# Nanobody design review: archaeal ribosomal protein eL30

The target was the large ribosomal subunit protein eL30 from Archaea.

Target sequence: MDIDRGIRVAVDTGNVILGSKRTIQSLKLGKGKLVVMASNIPEDLKEDIEYYAKLSEIPVYTHEGTSVELGSVCGKPFTVGALLIQDPGDSTILEMVG

Starting nanobody, numbered sequentially along the chain: QVQLQESGGGLVQPGGSLRLSCAASGFTFSKYAMNWVRQAPGEGREWVSSISWSGRITYYADSVKGRFTIARDNVKNTLYLLMDSLKSDDTAVYYCARARVYFGRGRGYYASWGQGTQVTVSS

This is the structural model for those sequences.
């Protein structure tokens, strides 16, 4: 299973927050298991994500695709700048990224 | 460009010791977990040890636990593997490998690999 498939399975079967601002809000509360960021995320949002993820020791994966491509990976018709996996469900993505 | 350069390999007798080094450049070394992976002739790659991005947490394969010590120097951007009590089964090319995520613990898919350093344990 590749990483994109791992993301999609987590969205379909687990508990995943989609969106940069919602991700940041949950990170401020110390919640989440893995952040995925699109390659074109605005710098101010990237800095906030990295700051709060570091404080809570939550890993951050930078996806090679844009927010449009990451939205498509999630099976959504809208852009996704960042997402936060809280429960991977049936996905093995947490083992894949370490 | 991410670059990883292993060194310190060589020929040793069983029971001997070696210290491997991996010099890293082209990325912020201190943000990434690092791994040692080895490949014996005719075998697949075998995970050996991991160290978290901060250096606080270490993991070892059962086959090397108690004999190998992983360490990192985030000022010098260098990863180390101290190998003691070497056995013939430890003969392999040793690679350092970078994790794919910031702030990780290691293991999983590796983003980058060095060229490897040969360790040969023979009497």
């Amino acid at each position: 299973m590749d990483i994109d498939r791992g993301i999609r399975v987590a969205v379909d079967t687990g508990n995943v927050i989609l969106g940069s601002k919602r991700t940041i809000q949950s990170l401020k509360l110390g919640k989440g298991k893995l952040v995925v960021m699109a390659s074109n995320i605005p710098e101010d949002l990237k800095e906030d994500i990295e700051y709060y993820a570091k404080l809570s020791e939550i890993p951050v994966y930078t996806h090679e695709g844009t927010s449009v491509e990451l939205g498509s990976v999630c099976g959504k018709p809208f852009t996704v700048g960042a997402l936060l996996i809280q429960d991977p469900g049936d996905s093995t993505i947490l083992e894949m990224v370490g | 460009q991410v670059q990883l350069q292993e060194s310190g390999g060589g020929l040793v007798q069983p029971g001997g010791s070696l210290r491997l080094s991996c010099a890293a450049s082209g990325f912020t070394f201190s943000k990434y977990a690092m791994n040692w992976v080895r490949q014996a002739p005719g075998e697949g790659r075998e995970w050996v040890s991991s160290i978290s991005w901060s250096g606080r947490i270490t993991y070892y394969a059962d086959s090397v636990k108690g004999r190998f010590t992983i360490a990192r120097d985030n000022v010098k951007n260098t990863l180390y593997l101290l190998m003691d009590s070497l056995k013939s089964d430890d003969t392999a090319v040793y690679y350092c490998a970078r994790a794919r995520v910031y702030f990780g613990r290691g293991r999983g898919y590796y983003a980058s690999w060095g060229q490897g350093t040969q360790v040969t344990v023979s009497s």

All structures and effects on binding described here came from computed models of the complex and their scores, not from measurements.

## Trial 1: Arg100 to tyrosine, Gly108 to asparagine

Tyrosine in place of Arg100 and asparagine in place of Gly108, both in the binder's CDR3, were predicted to impair binding. Arg100 had lain against target Tyr61 and hydrogen-bonded to it, while Gly108 had only grazed target Glu95 and Met96. The variant could not be placed reliably, so its contacts offered no explanation. The starting nanobody remained the working design.

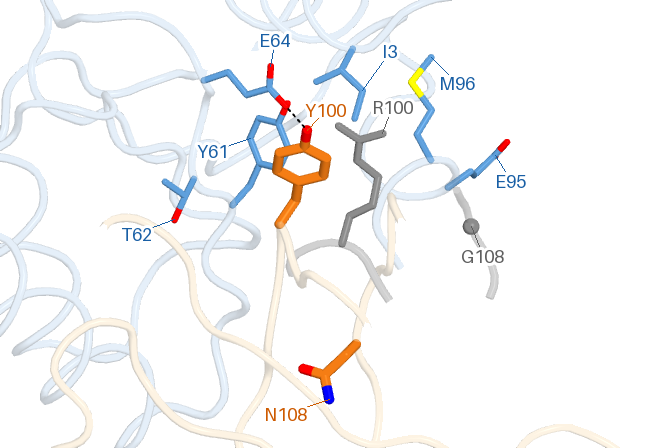
Tyrosine in place of Arg100 and asparagine in place of Gly108 near target Tyr61, Glu95 and Met96, with old side chains gray, new ones orange and target residues blue. The close-ups each come from a single predicted structure, whose polar contacts are dashed; the text follows the consensus of the predictions, so the two can differ.

## Trial 2: Tyr102 to lysine, Tyr109 to leucine

With lysine in place of Tyr102 and leucine in place of Tyr109 in CDR3, predicted affinity rose. Lys102 gave up packing against target Val60 but kept the backbone hydrogen bond to it, and formed a salt bridge with target Glu50 despite the target's nearby Lys46. Leu109 retained packing and a backbone bond with target Met96, losing the tyrosine's contacts with Met1 and Ile3. The new charge pair was a plausible cause, though neither change was isolated. Both were carried forward.

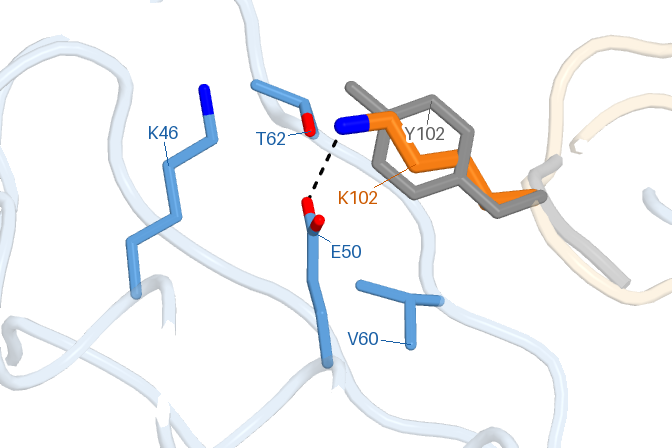
Lysine in place of Tyr102, beside target Lys46, Glu50 and Val60.

## Trial 3: Lys102 to arginine

Arginine in place of the binder's Lys102 was inferior by the score. It preserved the salt bridge to target Glu50 and the backbone bond to Val60, added a hydrogen bond to target Thr62 and avoided the close approach to Lys46. These apparently favorable contacts did not explain the loss. Lysine stayed.

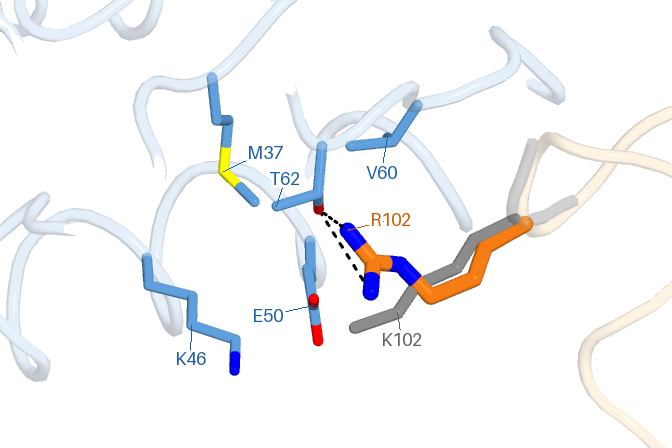
Arginine in place of Lys102, with target Glu50, Val60 and Thr62.

## Trial 4: Arg100 to asparagine

Asparagine in place of Arg100 in CDR3 was predicted to improve binding. In the working design, arginine had rested against target Ile3 and Tyr61. Asparagine instead hydrogen-bonded to the backbone of target Met96 and Gly98, and binder Val101 gained packing against Gly98. A short amide seemed well suited to the exposed backbone at the target's C-terminus. The change was kept.

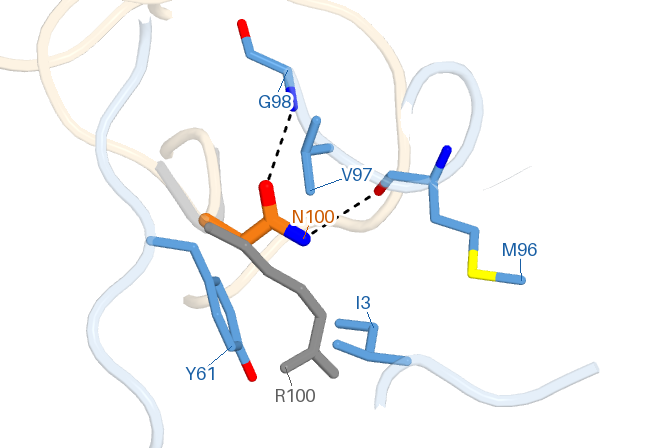
Asparagine in place of Arg100, among target Tyr61, Met96 and Gly98.

## Trial 5: Lys31 to tryptophan

Tryptophan in place of Lys31 in CDR1 was superior by the score. A salt bridge with target Glu50 gave way to packing against the same residue, and binder Trp53 gained contact with target Glu57. Since binder Lys102 already paired with Glu50, a broad ring may have been more useful than a second positive charge. Trp31 joined the working design.

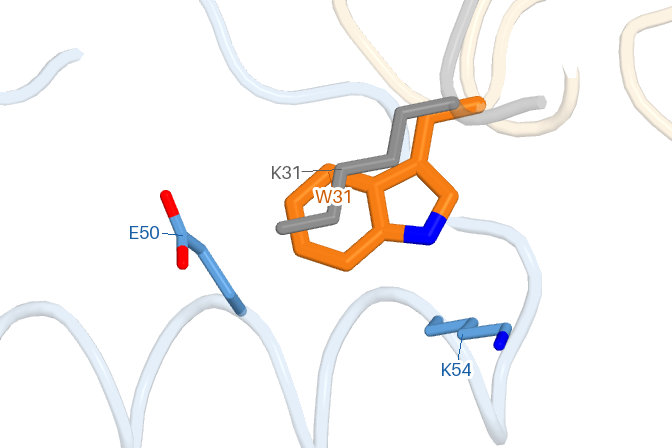
Tryptophan in place of Lys31, near target Glu50 and Lys54.

## Trial 6: Lys102 to tyrosine, Leu109 to arginine

With tyrosine in place of Lys102 and arginine in place of Leu109 in the binder, predicted affinity fell. Tyr102 traded the salt bridge to target Glu50 for a hydrogen bond and packing against Glu50 and Val60. Arg109 kept the contacts with target Met96 and reached the backbone of Met1. Losing the charge pair may have outweighed these additions, but the two effects could not be separated. Neither change was kept.

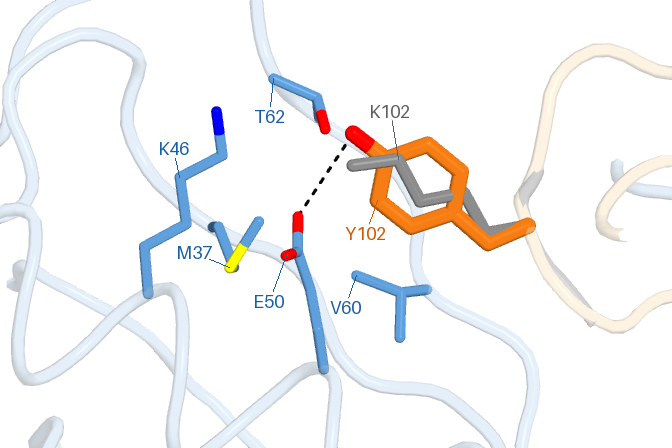
Tyrosine in place of Lys102, beside target Lys46, Glu50 and Val60.

## Trial 7: Arg56 to serine

Serine in place of Arg56 in CDR2 left predicted affinity about the same. The salt bridge to target Glu57 disappeared and serine found no lasting partner, while binder Leu109 picked up contact with target Ile3. The bridge apparently contributed little, as often happens when water competes for the charges. The working design retained Arg56.

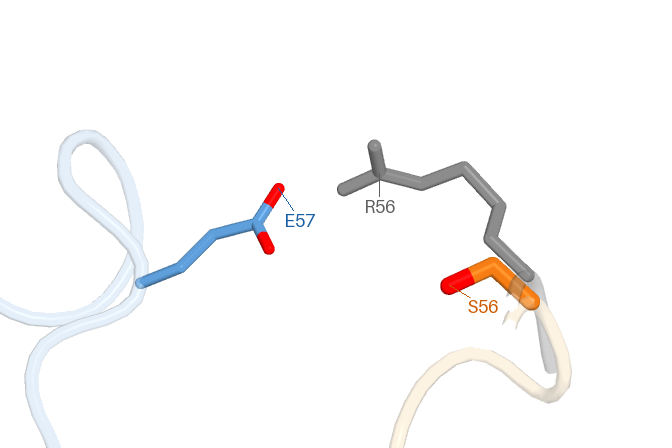
Serine in place of Arg56, opposite target Glu57.

## Trial 8: Lys102 to arginine, alongside Trp31 and Asn100

Arginine in place of Lys102, now in a binder carrying Trp31 and Asn100, was predicted to diminish binding greatly. Arginine again bridged to target Glu50 and bonded to Val60 and Thr62. This time, however, binder Trp31 and Phe103 both lost their packing against Glu50, suggesting that the larger charged group disturbed its neighbors. The change was dropped.

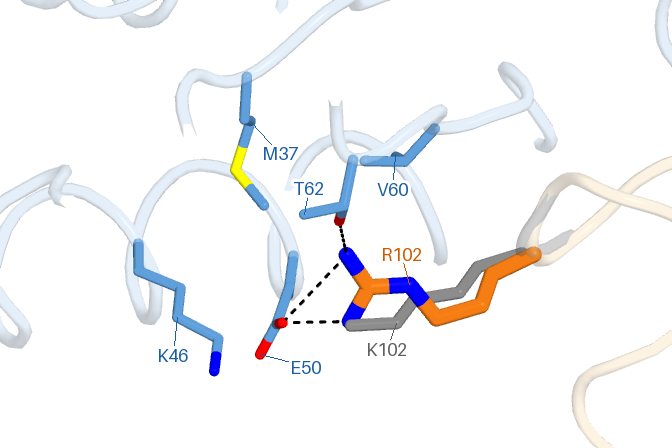
Arginine in place of Lys102, among target Lys46, Glu50 and Thr62.

## Trial 9: Lys102 to histidine

With histidine in place of the binder's Lys102, predicted affinity fell sharply. Modelling gave no dependable arrangement of the complex. Histidine is shorter than lysine and mostly uncharged at neutral pH, so it probably could not replace the salt bridge to target Glu50. Lysine was retained.

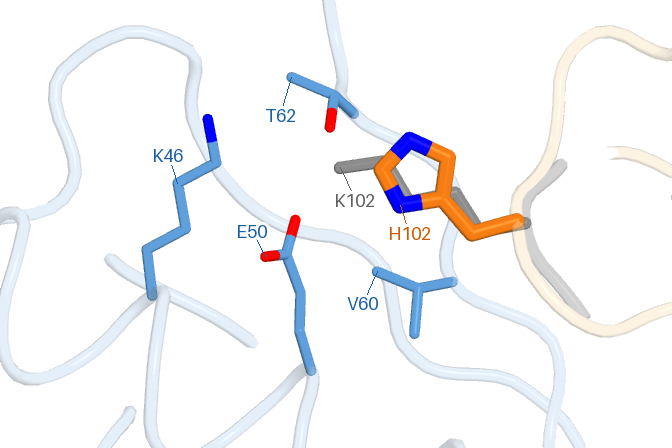
Histidine in place of Lys102, with target Glu50, Val60 and Thr62.

## Trial 10: Arg56 to histidine, Lys102 to aspartate

A binder with histidine in place of Arg56 and aspartate in place of Lys102 was inferior by the score. His56 lost the link to target Glu57. Asp102 kept the backbone bond to target Val60 and packed against it, but set a negative charge beside Glu50. Given the tolerance for serine at position 56, this charge reversal was the likelier cause. Both changes were discarded.

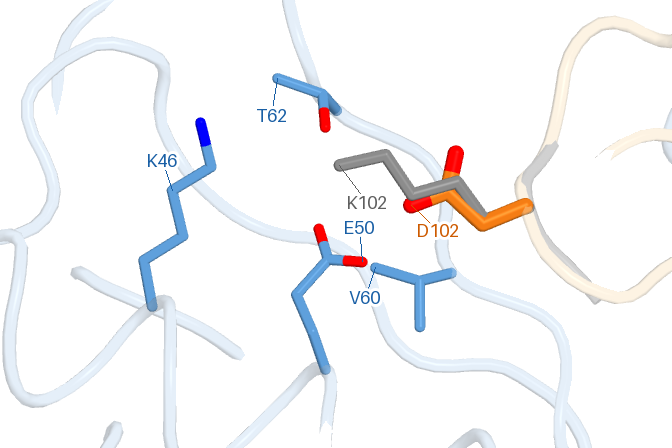
Aspartate in place of Lys102, near target Lys46, Glu50 and Val60.

## Trial 11: Arg56 to asparagine

Asparagine in place of the binder's Arg56 made little difference to predicted binding. Like serine, it gave up the salt bridge to target Glu57 without forming a consistent contact of its own, further suggesting that this bridge was dispensable. The working design was unchanged.

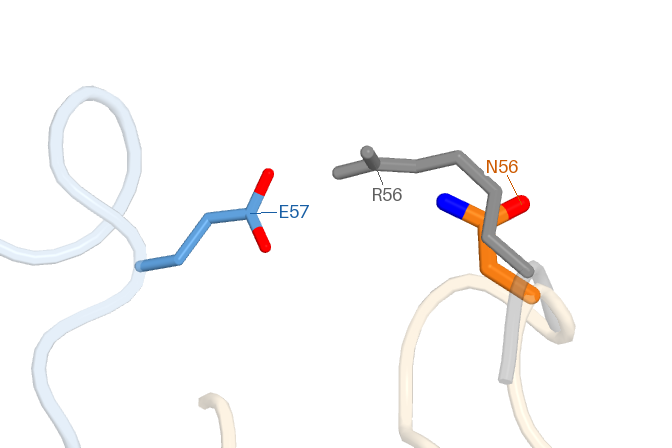
Asparagine in place of Arg56, opposite target Glu57.

## Trial 12: Gly106 to alanine, Leu109 to isoleucine

Alanine in place of Gly106 and isoleucine in place of Leu109 in CDR3 were predicted to impair binding severely. Ala106 lost glycine's backbone bond to target Gly98. Ile109 kept the backbone bond to target Met96 but shifted its packing to Ile3. Binder Asn100 gained contact with target Tyr61 while losing its bonds to Met96 and Gly98. Either the added methyl group or isoleucine's branching near the backbone could have distorted the loop. Neither change was adopted.

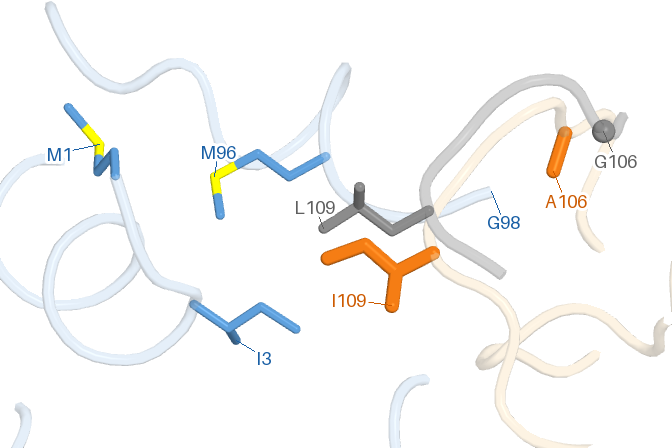
Alanine in place of Gly106 and isoleucine in place of Leu109, with target Ile3, Met96 and Gly98.

## Trial 13: Lys102 to phenylalanine

Phenylalanine in place of the binder's Lys102 was far inferior by the score. Its placement was too uncertain for contacts to be read. The ring offered target Glu50 neither lysine's charge nor tyrosine's hydroxyl, which may explain the large loss. Lys102 stayed.

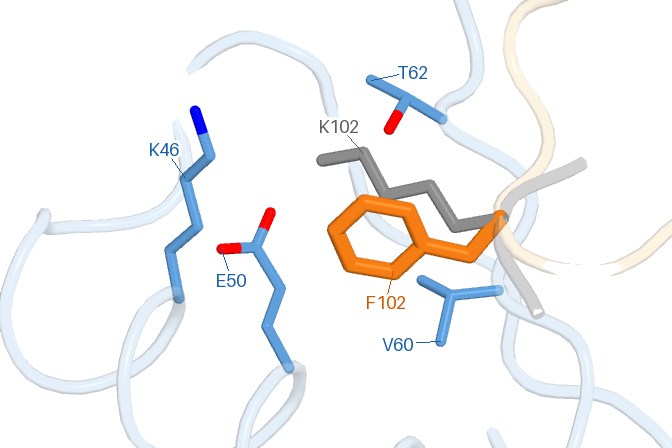
Phenylalanine in place of Lys102, beside target Lys46, Glu50 and Val60.

## Trial 14: Val101 to alanine, Arg105 to asparagine

Alanine in place of Val101 and asparagine in place of Arg105 in CDR3 were predicted to boost binding. Ala101 still touched target Tyr61 and Gly98 but no longer reached Pro59, Val60 or Val97. Asn105 preserved the backbone bond to target Gly98, and binder Asn100 gained packing against Tyr61. A smaller side chain may have let the loop settle more comfortably, although neither change was tested alone. Both entered the working design.

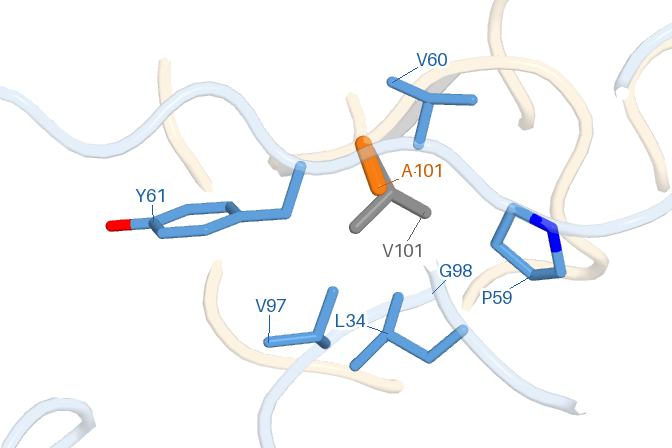
Alanine in place of Val101, among target Pro59, Val60, Tyr61, Val97 and Gly98.

## Trial 15: Lys102 to histidine, Asn105 to arginine

With histidine in place of Lys102 and arginine in place of Asn105, the binder's predicted affinity fell. His102 made a hydrogen bond to target Glu50 where lysine had provided packing and a salt bridge. Arg105 kept the backbone bond to target Gly98, but binder Ala101 lost contact with that residue. The result fitted a preference for lysine at 102, though Arg105 may have contributed. Both changes were set aside.

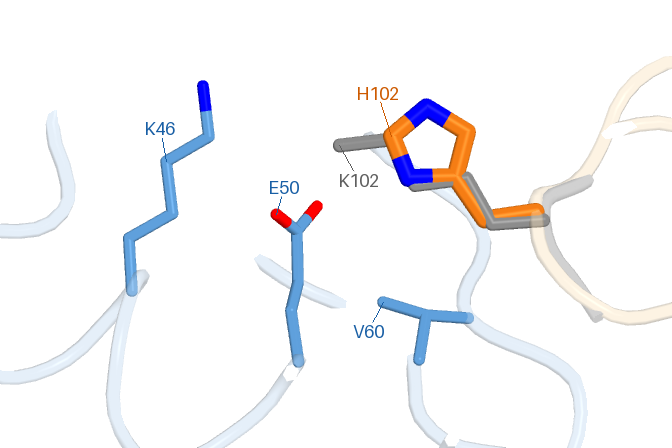
Histidine in place of Lys102, near target Lys46, Glu50 and Val60.

## Trial 16: Phe103 to tyrosine

Tyrosine in place of Phe103 in CDR3 was predicted to diminish binding substantially. Phenylalanine had nestled among target Glu50, Ala53, Lys54 and Val60, whereas tyrosine touched only Glu50 and Lys54. Binder Trp31 and Trp53 also lost their respective contacts with target Glu50 and Glu57. The nonpolar patch between the target's helix and strand probably could not accommodate a hydroxyl. Phe103 was retained.

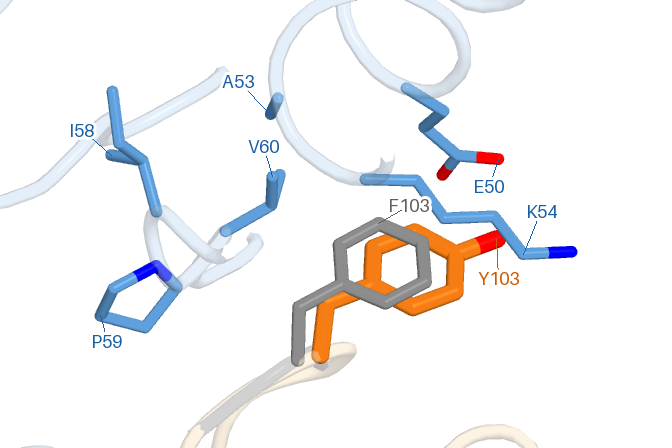
Tyrosine in place of Phe103, with target Glu50, Ala53, Lys54 and Val60.

## Trial 17: Ala101 to valine, Phe103 to glycine

With valine in place of Ala101 and glycine in place of Phe103 in the binder, predicted affinity fell steeply. No trustworthy model of the complex emerged. Valine had been accommodated in earlier designs, so removal of the ring lying against target Ala53 and Val60 was the more probable cause. The working design stood.

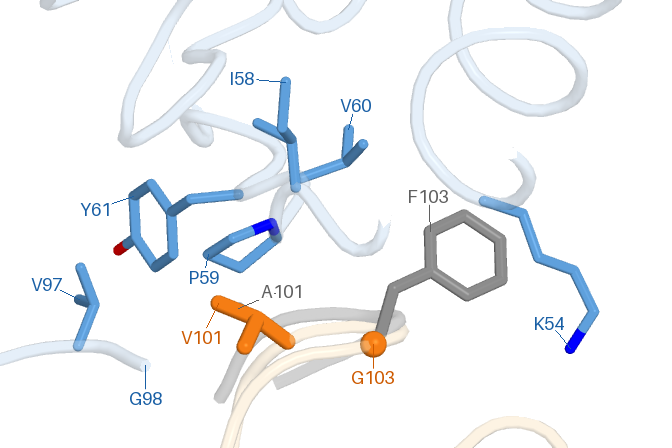
Valine in place of Ala101 and glycine in place of Phe103, near target Lys54, Val60 and Tyr61.

## Trial 18: Gly106 to tyrosine, Arg107 to glutamine

Tyrosine in place of Gly106 and glutamine in place of Arg107 in CDR3 gave a design far inferior by the score. Tyr106 lay against target Glu95 and Gly98 and bonded to the backbone of Leu94, but lost the backbone bond to Gly98. Gln107, like arginine, only brushed target Glu95, and binder Trp31 lost contact with target Glu50. As in trial 12, a side chain at 106 may have disrupted the loop's fit. Neither change was kept.

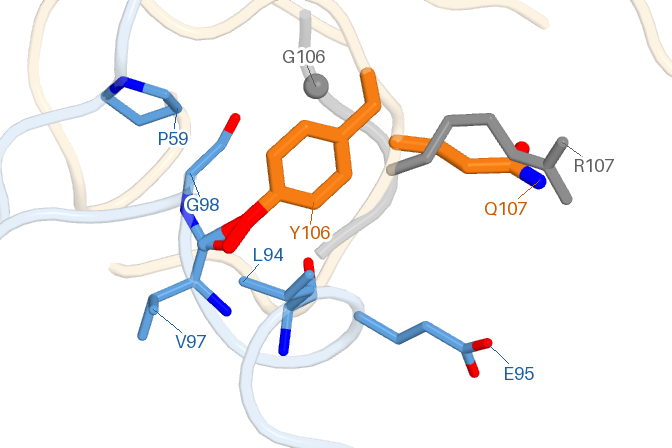
Tyrosine in place of Gly106 and glutamine in place of Arg107 near target Leu94, Glu95 and Gly98, with the old binder overlaid on the new pose.

## The final design and what the target favored

The best design came from trial 14. It differed from the starting nanobody by Trp31, Asn100, Ala101, Lys102, Asn105 and Leu109, was far superior to it by the score, and had a confidently modelled interface.

Final sequence: QVQLQESGGGLVQPGGSLRLSCAASGFTFSWYAMNWVRQAPGEGREWVSSISWSGRITYYADSVKGRFTIARDNVKNTLYLLMDSLKSDDTAVYYCARANAKFGNGRGLYASWGQGTQVTVSS

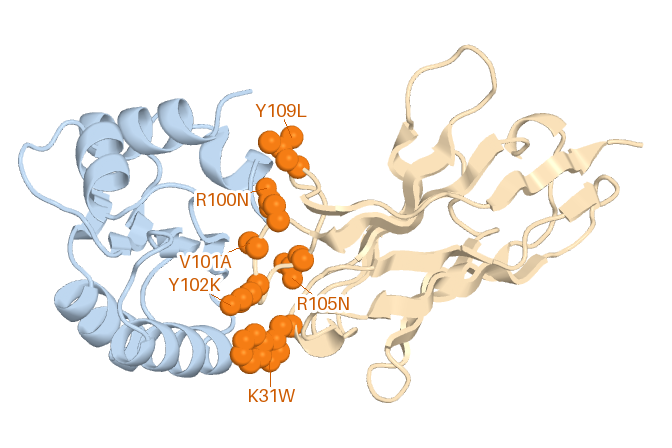
The whole final complex, with the target pale blue, the binder pale orange and side chains that differ from the start as orange spheres.

The predictions favored an interface carried by CDR3, with backbone hydrogen bonds from binder position 102 to target Val60, from 105 and 106 to target Gly98, and from 109 to target Met96.

Against the target's helix, they favored lysine at binder position 102 to pair with Glu50, phenylalanine at 103 to cover Ala53 and Val60, and tryptophan at 31 for further packing against Glu50. At the target's C-terminus, they favored a short amide at binder position 100. The binder's Ala101, Asn105 and Leu109 also belonged to the preferred design, though each arrived with a second change. Position 56 tolerated serine or asparagine.

The predictions argued against replacing binder Lys102, even with arginine, and against adding a hydroxyl to Phe103. Paired changes also cautioned against removing that ring or giving Gly106 a side chain. Extra contacts did not reliably raise predicted affinity, and preserving the loop's backbone bonds and close fit appeared to matter more.